User: The target is acyl-coenzyme A thioesterase THEM4: MSAAKPFQDLGSVAHCHGCGPDNERGLRIKSNWDGEEAVCNWRPQPHHCGGSKDIVNGGIIATLIDCHSLNLAIAHAYKSEGRPIGSSPKIGYVTGSLNVSYHRPTPIAETLQLRAKIVKVEGRKAWINCTLSAAGRVCATGEVLGIRVERQR

The starting binder is a nanobody: EVQLLESGGGEVQPGGSLRLSCAASGFTFSDHNMSWYRQAPGKQREWVSTIQSNGKTYYAESVKGRFTISRDNAKNTLYLQMSSLRAEDTAVYYCATGRRPRGYLPGGGPDYWGQGTLVTVKP

Here is the predicted structure of the unmutated complex.
């Protein structure tokens, strides 16, 4: 019995390539709170490889960081307003900037862990730092700017 | 020690009204967001309404227009005025709040809960 549903199972972004629960061809990441950080564990499949079959594609890594970070921004805004993710009025965020640094090859045979935290929120802007790790070693980091938007209804 | 004590539950006919109260102590009430949740028999607990420390209110779609959340900071009391009650509103109603003041329900939900007050809407 799961203690908490992932952010994506509560939200309205149904078809996003990175995080949409209804996109059967997408990455379908799931994010949860771990204290004040958001955590996502995700296992690559062979077709997520880069130029080497043993490493994860850099664009997949960027997608993971982007979507996990924006889902944190959404979840954080709902939490700050004292209401559940998905309640009306709906909160959305779009990517304002995404800066990914690649430090080590990301192994395809390992479960990946993403950890994101809010750096600051100023008006519509949310700044998020995210790490992507495999086997306890950081493989990539991201600095993400999310821009709050009013979702329809 | 944080304490939340609900009262005002009871039996009511469809279309009727009830006013729930929650007496709060053990924290600075005026600084906290306060929420009502409910749990029907055999179902998971669901969010009903939140009033922020600044007075802004939010409601679940199922109760909008029928329920009004309010607070009295001088009395450390949270209220839920329920009207146009339906059989589906039958549940134990819980007062809830987070550990942190202003706008947080850590861990994706409230940290502190009352014991609940039963509302029964007769068929």
């Amino acid at each position: 019995m799961s203690a908490a549903k992932p952010f994506q199972d509560l939200g309205s972004v149904a078809h996003c390539h990175g995080c949409g629960p209804d996109n059967e061809r997408g990455l379908r990441i799931k994010s949860n709170w771990d204290g004040e950080e958001a955590v996502c564990n995700w296992r690559p499949q062979p077709h997520h490889c880069g130029g080497s079959k043993d490493i994860v594609n850099g664009g997949i890594i960027a997608t993971l960081i982007d979507c996990h970070s924006l889902n944190l921004a959404i979840a954080h805004a709902y939490k700050s307003e004292g209401r559940p993710i998905g309640s009306s009025p709906k909160i959305g965020y779009v990517t304002g900037s995404l800066n990914v640094s690649y430090h080590r090859p990301t192994p395809i045979a390992e479960t990946l862990q993403l950890r994101a935290k809010i750096v600051k929120v100023e008006g519509r802007k949310a700044w998020i730092n995210c790490t992507l790790s495999a086997a306890g070693r950081v493989c990539a980091t991201g600095e993400v700017l999310g821009i709050r938007v009013e979702r329809q209804r | 020690e944080v304490q939340l004590l609900e009262s005002g539950g009871g039996e009511v006919q469809p279309g009727g009204s009830l006013r729930l109260s929650c007496a709060a102590s053990g924290f600075t009430f005026s600084d906290h967001n306060m929420s009502w949740y409910r749990q029907a028999p055999g179902k998971q607990r669901e969010w009903v309404s939140t009033i922020q420390s600044n007075g802004k209110t939010y409601y679940a779609e199922s109760v909008k227009g029928r329920f009004t959340i309010s607070r009295d900071n001088a009395k450390n009391t949270l209220y839920l005025q329920m009207s146009s009650l339906r059989a589906e509103d039958t549940a134990v109603y819980y007062c809830a709040t987070g550990r942190r003041p202003r706008g947080y329900l850590p861990g994706g939900g409230p940290d502190y809960w009352g014991q609940g007050t039963l509302v029964t809407v007769k068929p």

Where do they meet?

Expert: Mainly at a target helix ending in Lys79, Ser80 and Glu81, and the following loop, Gly82 to Pro89. Target Trp33 and Glu36 lie nearby. Numbering is sequential along each chain, not an antibody scheme. Mutated residues are always the binder's, and their contact partners the target's. Every structure and effect on binding here is a computed estimate, not a measurement.

User: The first step changes threonine 50 to methionine, tyrosine 58 to isoleucine and arginine 100 to lysine. How would you describe the impact?

Expert: Thr50 hydrogen-bonds to Gly82's backbone, Tyr58 hydrogen-bonds to Glu81 and lies against Arg83 and Pro89, and Arg100 forms a salt bridge with Glu36. The impact is most likely negative. No reliable pose emerges, possibly because both hydroxyls are lost.

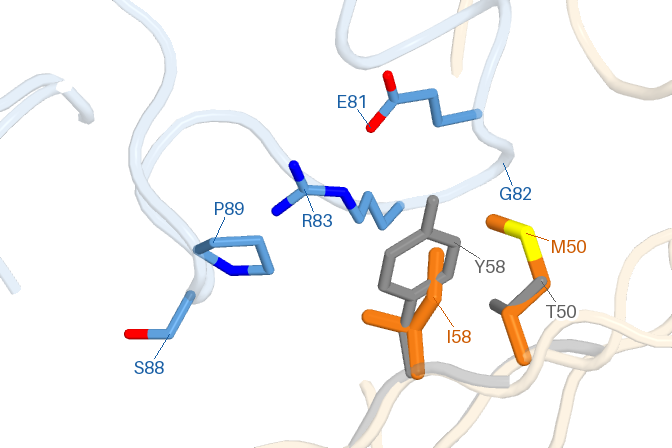
Tyrosine 58 to isoleucine and threonine 50 to methionine are overlaid on the parent pose, old side chains gray and new orange, with target Glu81, Gly82 and Arg83 in blue. In every panel, a dashed line is a polar contact in that particular model; the discussion ignores those that don't recur across predictions.

User: Consider glycine 103 to arginine. Does it raise, lower or preserve binding?

Expert: Gly103 grazes Lys79, and the mutation is predicted to lower binding. The pose becomes uncertain; a long, positive side chain may sit poorly beside that lysine.

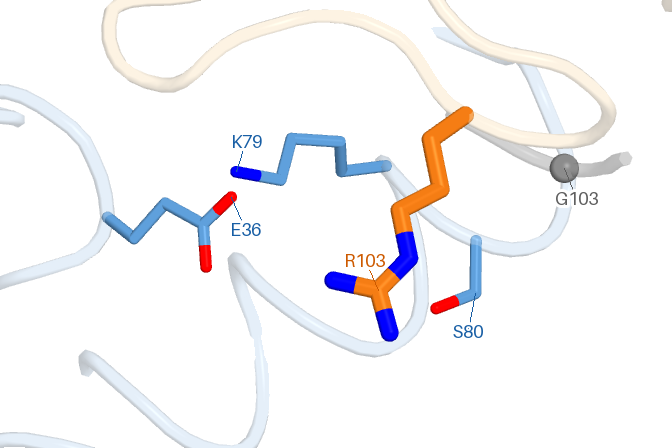
Glycine 103 to arginine is overlaid near target Glu36, Lys79 and Ser80.

User: Characterise the outcome of arginine 102 to threonine with glycine 107 to asparagine.

Expert: Arg102 has no stable partner, and Gly107 brushes target Trp33. Predicted binding improves, making this the parent sequence for further mutations. Thr102 lightly meets Lys79 and Ser80, and Asn107 skims Ala4 and Trp33. Removing positive charge near Lys79 may help, though neither mutation is isolated.

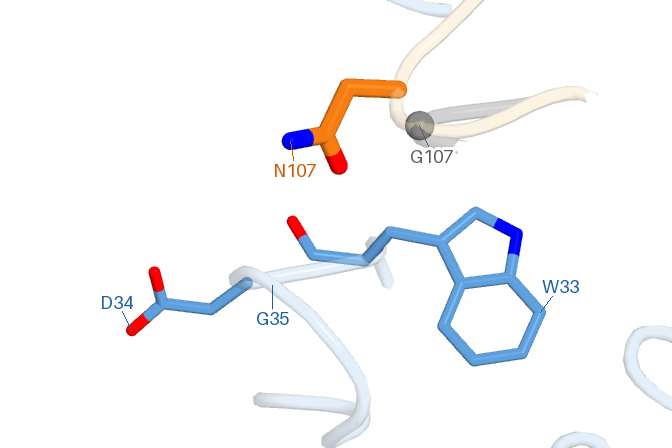
Glycine 107 to asparagine appears beside target Trp33, Asp34 and Gly35.

User: What impact does asparagine 107 to arginine have?

Expert: Asn107 has only those faint contacts, yet the effect is probably negative. Arginine finds no lasting partner, and the contacts explain little more.

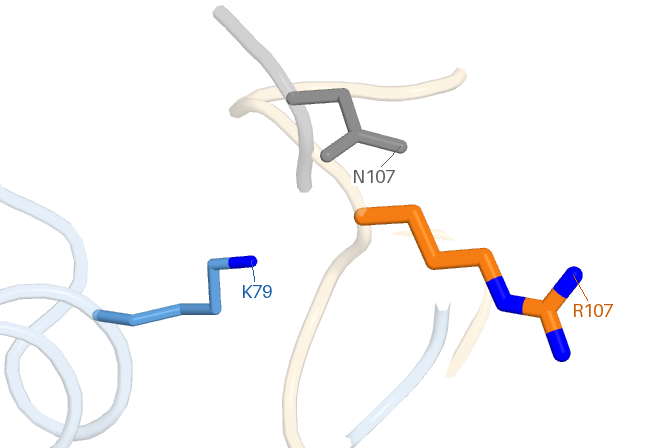
Asparagine 107 to arginine is shown in the variant's pose near target Lys79.

User: Does leucine 105 to glycine raise, lower or preserve binding?

Expert: Leu105 just reaches Lys79. The mutation raises predicted binding and is carried forward. Gly105 makes no stable contact, but binder Thr102 settles against Lys79 and Ser80, and binder Gln52 hydrogen-bonds to Glu81's backbone. Glycine may free this loop, CDR3, to fit more closely.

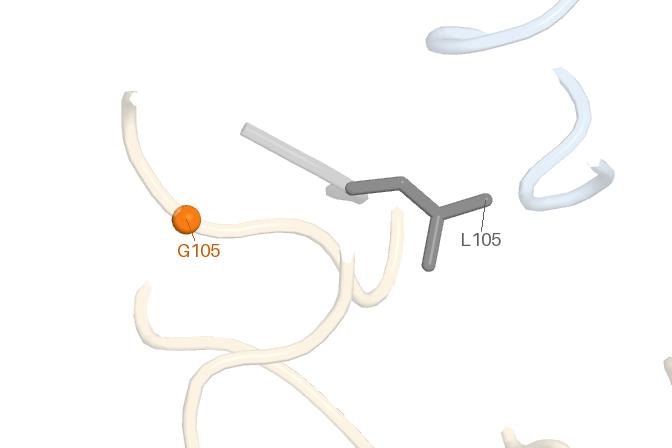
Leucine 105 to glycine is shown in the variant's pose.

User: Characterise tyrosine 58 to leucine with threonine 102 to serine.

Expert: Tyr58 engages Glu81, Arg83 and Pro89, and Thr102 rests on Lys79 and Ser80. Modelled binding is impaired. Leu58 keeps only Arg83, Ser102 keeps only Lys79, and binder Glu61 loses its hydrogen bond to Ser88. Leucine plausibly cannot replace the ring and hydroxyl.

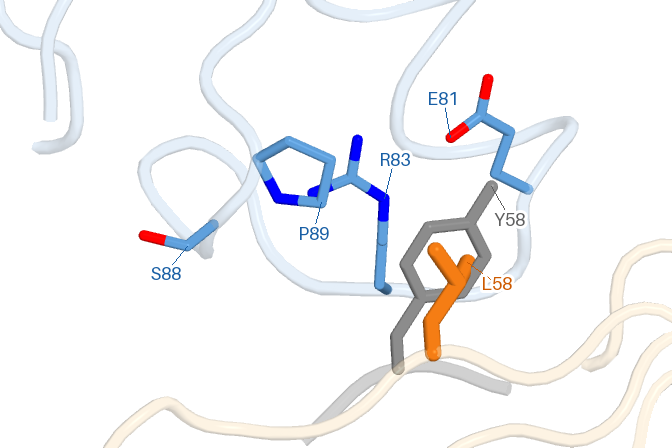
Tyrosine 58 to leucine appears with target Glu81, Arg83 and Pro89.

User: How would you describe the impact of asparagine 33 to glutamate?

Expert: Binder Asn33 hydrogen-bonds to Ser80's backbone. The effect is most likely strongly negative, with no dependable pose. Glutamate cannot donate a hydrogen bond, and its charge may be unwelcome near Glu81.

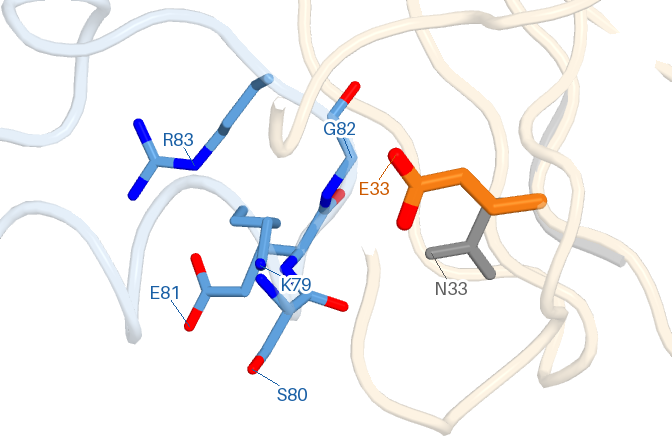
Asparagine 33 to glutamate is overlaid beside target Ser80, Glu81 and Gly82.

User: Consider tyrosine 58 to phenylalanine, threonine 102 to tyrosine and glycine 108 to isoleucine. Which way does binding move?

Expert: Tyr58 bonds to Glu81, Thr102 meets the helix, and Gly108 grazes target Trp33. Predicted binding falls sharply. Phe58 keeps its packing without the hydrogen bond, Tyr102 only brushes Ser80, and Ile108 adds nothing. Binder Gln52 and Tyr104 also lose hydrogen bonds. Both the missing hydroxyl and the bulk at 102 could contribute.

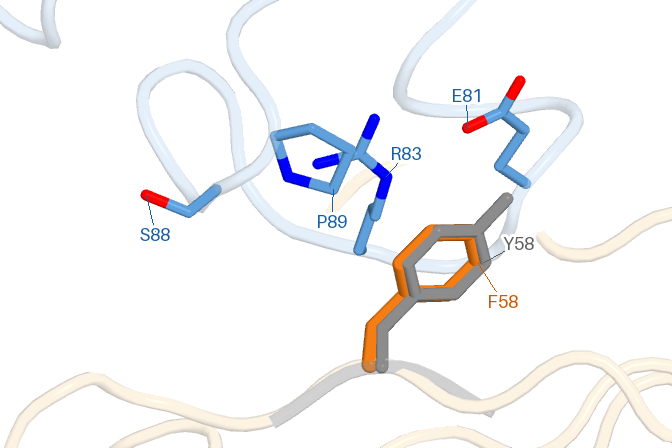
Tyrosine 58 to phenylalanine appears with target Glu81, Arg83 and Pro89.

User: Characterise tyrosine 58 to aspartate, arginine 100 to lysine and tyrosine 104 to proline.

Expert: Tyr58 holds Glu81, Arg100 pairs with Glu36, and Tyr104 covers Lys79, Gly82 and Arg83. Computed binding is severely impaired, and the pose is unresolved. Two rings are lost, and aspartate may repel Glu81.

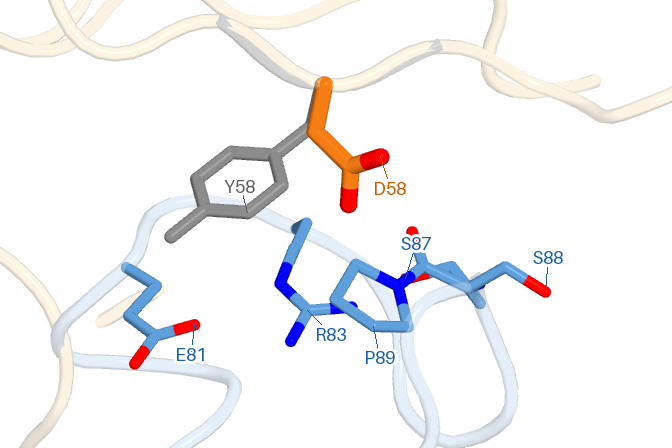
Tyrosine 58 to aspartate is overlaid near target Glu81, Arg83 and Pro89.

User: What is the impact of asparagine 33 to tyrosine, arginine 100 to phenylalanine and threonine 102 to tryptophan?

Expert: Asn33 and Thr102 contact the helix, while Arg100 bridges to Glu36. Very negative, most likely. No trustworthy pose remains; three aromatics may crowd this polar patch, and phenylalanine cannot form the salt bridge.

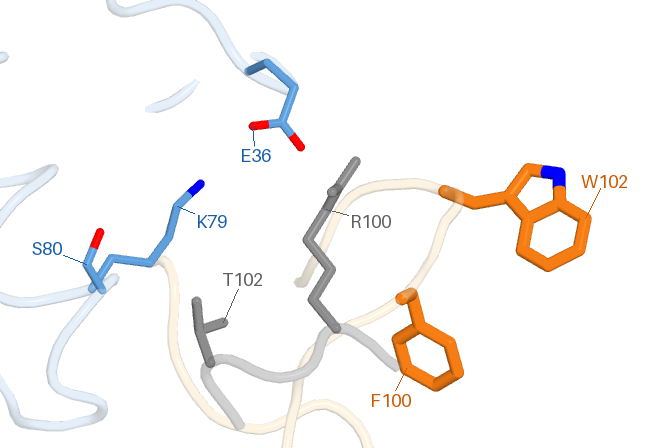
Threonine 102 to tryptophan and arginine 100 to phenylalanine are overlaid near target Glu36, Lys79 and Ser80.

User: Consider arginine 100 to lysine, tyrosine 104 to phenylalanine and asparagine 107 to glycine. Does binding rise, fall or hold?

Expert: Arg100 pairs with Glu36, Tyr104 supplements its packing with a hydrogen bond to Arg83's backbone, and Asn107 skims target Trp33. Binding is expected to rise, and this becomes the parent sequence. Lys100 keeps the salt bridge, Phe104 the packing and Gly107 the light touch. The hydroxyl at 104 seems dispensable, but the contacts do not explain the gain.

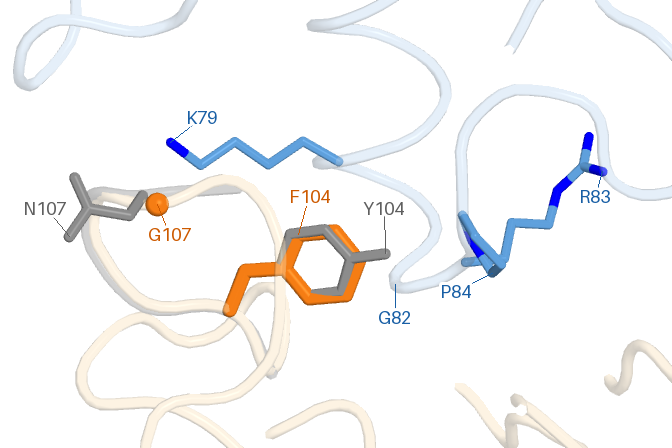
Tyrosine 104 to phenylalanine and asparagine 107 to glycine appear with target Lys79, Gly82 and Arg83.

User: Characterise asparagine 33 to isoleucine, threonine 102 to tyrosine and phenylalanine 104 to tyrosine.

Expert: Asn33 bonds to Ser80, Thr102 meets the helix, and Phe104 covers Lys79, Gly82 and Arg83. Predicted binding is impaired. Ile33 rests on Glu81 and Gly82, Tyr102 grazes Lys79, and Tyr104 engages only Gly82, hydrogen-bonding to its backbone. These contacts apparently fail to offset the looser hold on Lys79 and Ser80.

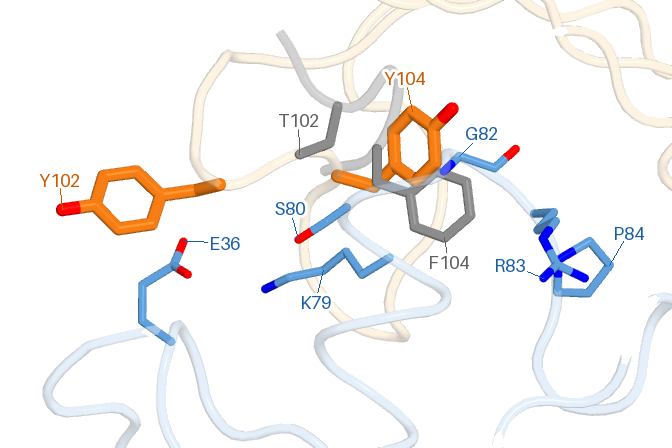
Phenylalanine 104 to tyrosine and threonine 102 to tyrosine appear with target Lys79, Ser80 and Gly82.

User: How would you describe glutamine 52 to tyrosine with threonine 102 to tryptophan?

Expert: Gln52 now only brushes Ser80 and Glu81, while Thr102 sits against Lys79 and Ser80. The effect is probably strongly negative. No convincing pose forms, perhaps because the rings crowd the helix.

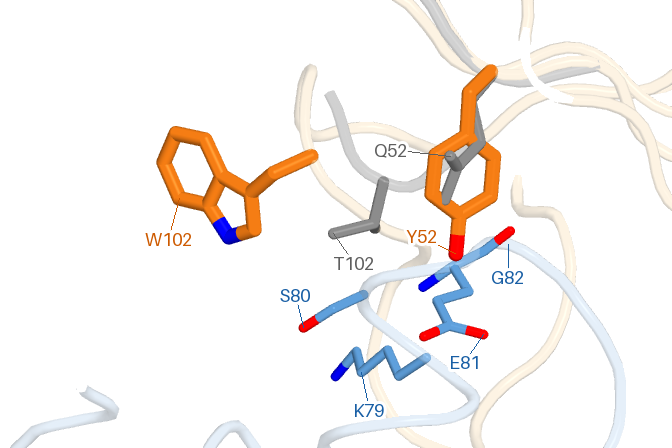
Threonine 102 to tryptophan and glutamine 52 to tyrosine are overlaid beside target Lys79 through Gly82.

User: Does phenylalanine 104 to isoleucine raise, lower or preserve binding?

Expert: Phe104 spans Lys79, Gly82 and Arg83, and replacing it lowers modelled binding. Ile104 loses Arg83, probably lacking the ring's reach. New packing by binder Gln52 and Glu61 does not compensate.

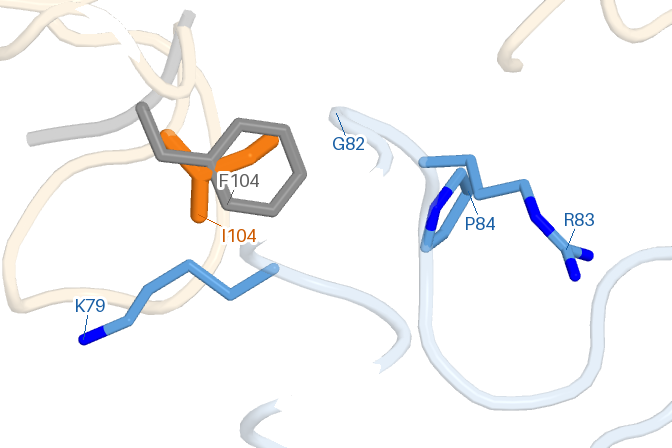
Phenylalanine 104 to isoleucine appears with target Lys79, Gly82 and Arg83.

User: Characterise threonine 50 to lysine with lysine 100 to asparagine.

Expert: Thr50 bonds to Gly82's backbone, and Lys100 pairs with Glu36. Predicted binding is greatly impaired, with no settled pose. Lysine may be too long for position 50, and asparagine lacks the charge for a salt bridge.

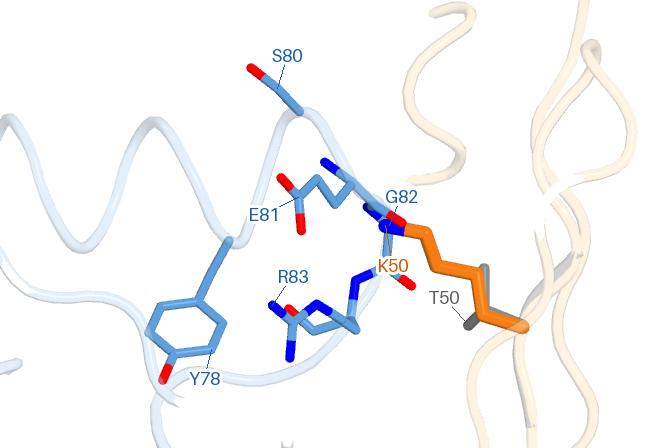
Threonine 50 to lysine is overlaid near target Glu81, Gly82 and Arg83.

User: What impact does threonine 102 to serine have alone?

Expert: Thr102 contacts Lys79 and Ser80. Negligible, most likely, so threonine stays. Ser102 retains Ser80, which seems sufficient. This suggests that Leu58 caused the earlier paired loss, although the parent sequence differed.

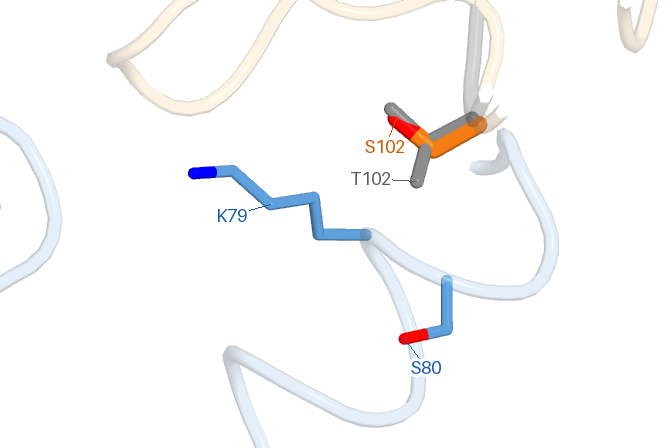
Threonine 102 to serine appears beside target Lys79 and Ser80.

User: Consider asparagine 33 to glycine, tyrosine 58 to phenylalanine and tyrosine 59 to leucine. How does binding respond?

Expert: Asn33 and Tyr58 hydrogen-bond to Ser80 and Glu81 respectively, and Tyr59 grazes Ser88. Computed binding drops steeply. Gly33 and Leu59 have no stable partners, Phe58 merely rests on Glu81 and Arg83, and binder Glu61 loses its bond to Ser88. The lost hydrogen bonds together are a likely cause.

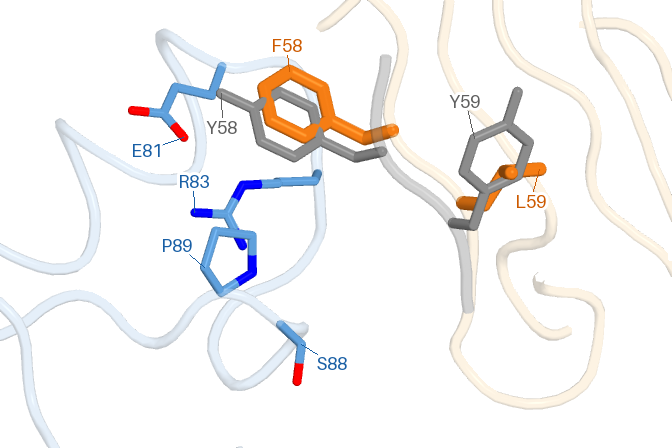
Tyrosine 58 to phenylalanine and tyrosine 59 to leucine appear with target Glu81, Arg83 and Ser88.

User: Characterise changing threonine 102, phenylalanine 104 and glycine 108 each to glutamine.

Expert: Thr102 and Phe104 pack around Lys79, and Gly108 skims target Trp33. Binding is predicted to weaken. Gln108 hydrogen-bonds to Trp33 and Ala75's backbone and lies against Ile85, while binder Gly105 and Gly107 gain backbone hydrogen bonds. However, Gln102 scarcely reaches Ser80, Gln104 disengages, and binder Glu61 loses its Ser88 bond. Those losses apparently outweigh the gains.

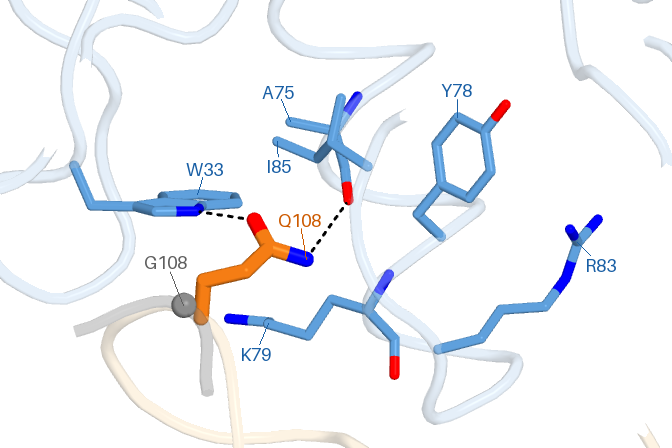
Glycine 108 to glutamine appears with target Trp33, Ala75 and Ile85.

User: Which design ranks best, and what does this target want?

Expert: The best differs from the start by Lys100, Thr102, Phe104 and Gly105, and is predicted to bind far better, with a confidently modelled interface: EVQLLESGGGEVQPGGSLRLSCAASGFTFSDHNMSWYRQAPGKQREWVSTIQSNGKTYYAESVKGRFTISRDNAKNTLYLQMSSLRAEDTAVYYCATGRKPTGFGPGGGPDYWGQGTLVTVKP

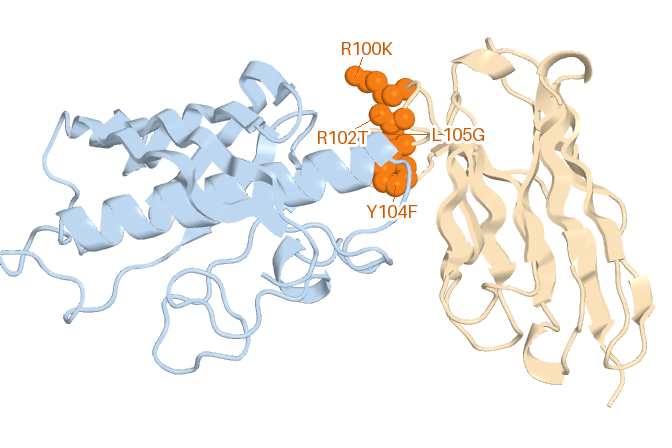
The whole complex shows the target in pale blue and the binder in pale orange, with side chains that differ from the start as orange spheres.

The predictions favor hydrogen-bonding side chains around the end of the target helix: binder Asn33 for Ser80's backbone, Thr50 for Gly82's backbone, and Tyr58 for Glu81, with its ring against Arg83 and Pro89. From the framework, Trp47 covers target Arg83, Pro84 and Ser87, and Glu61 bonds to Ser88, though neither is varied here.

In CDR3, they favor a positive residue at 100 facing target Glu36, a small threonine or serine at 102, an aromatic ring at 104 across Lys79, Gly82 and Arg83, and glycine at 105. They disfavor glutamate at 33, arginine at 103 or 107, and isoleucine at 104. Large aromatics at 102 and replacements for Thr50 or Tyr58 also look unfavorable, though that evidence comes only from combined mutations.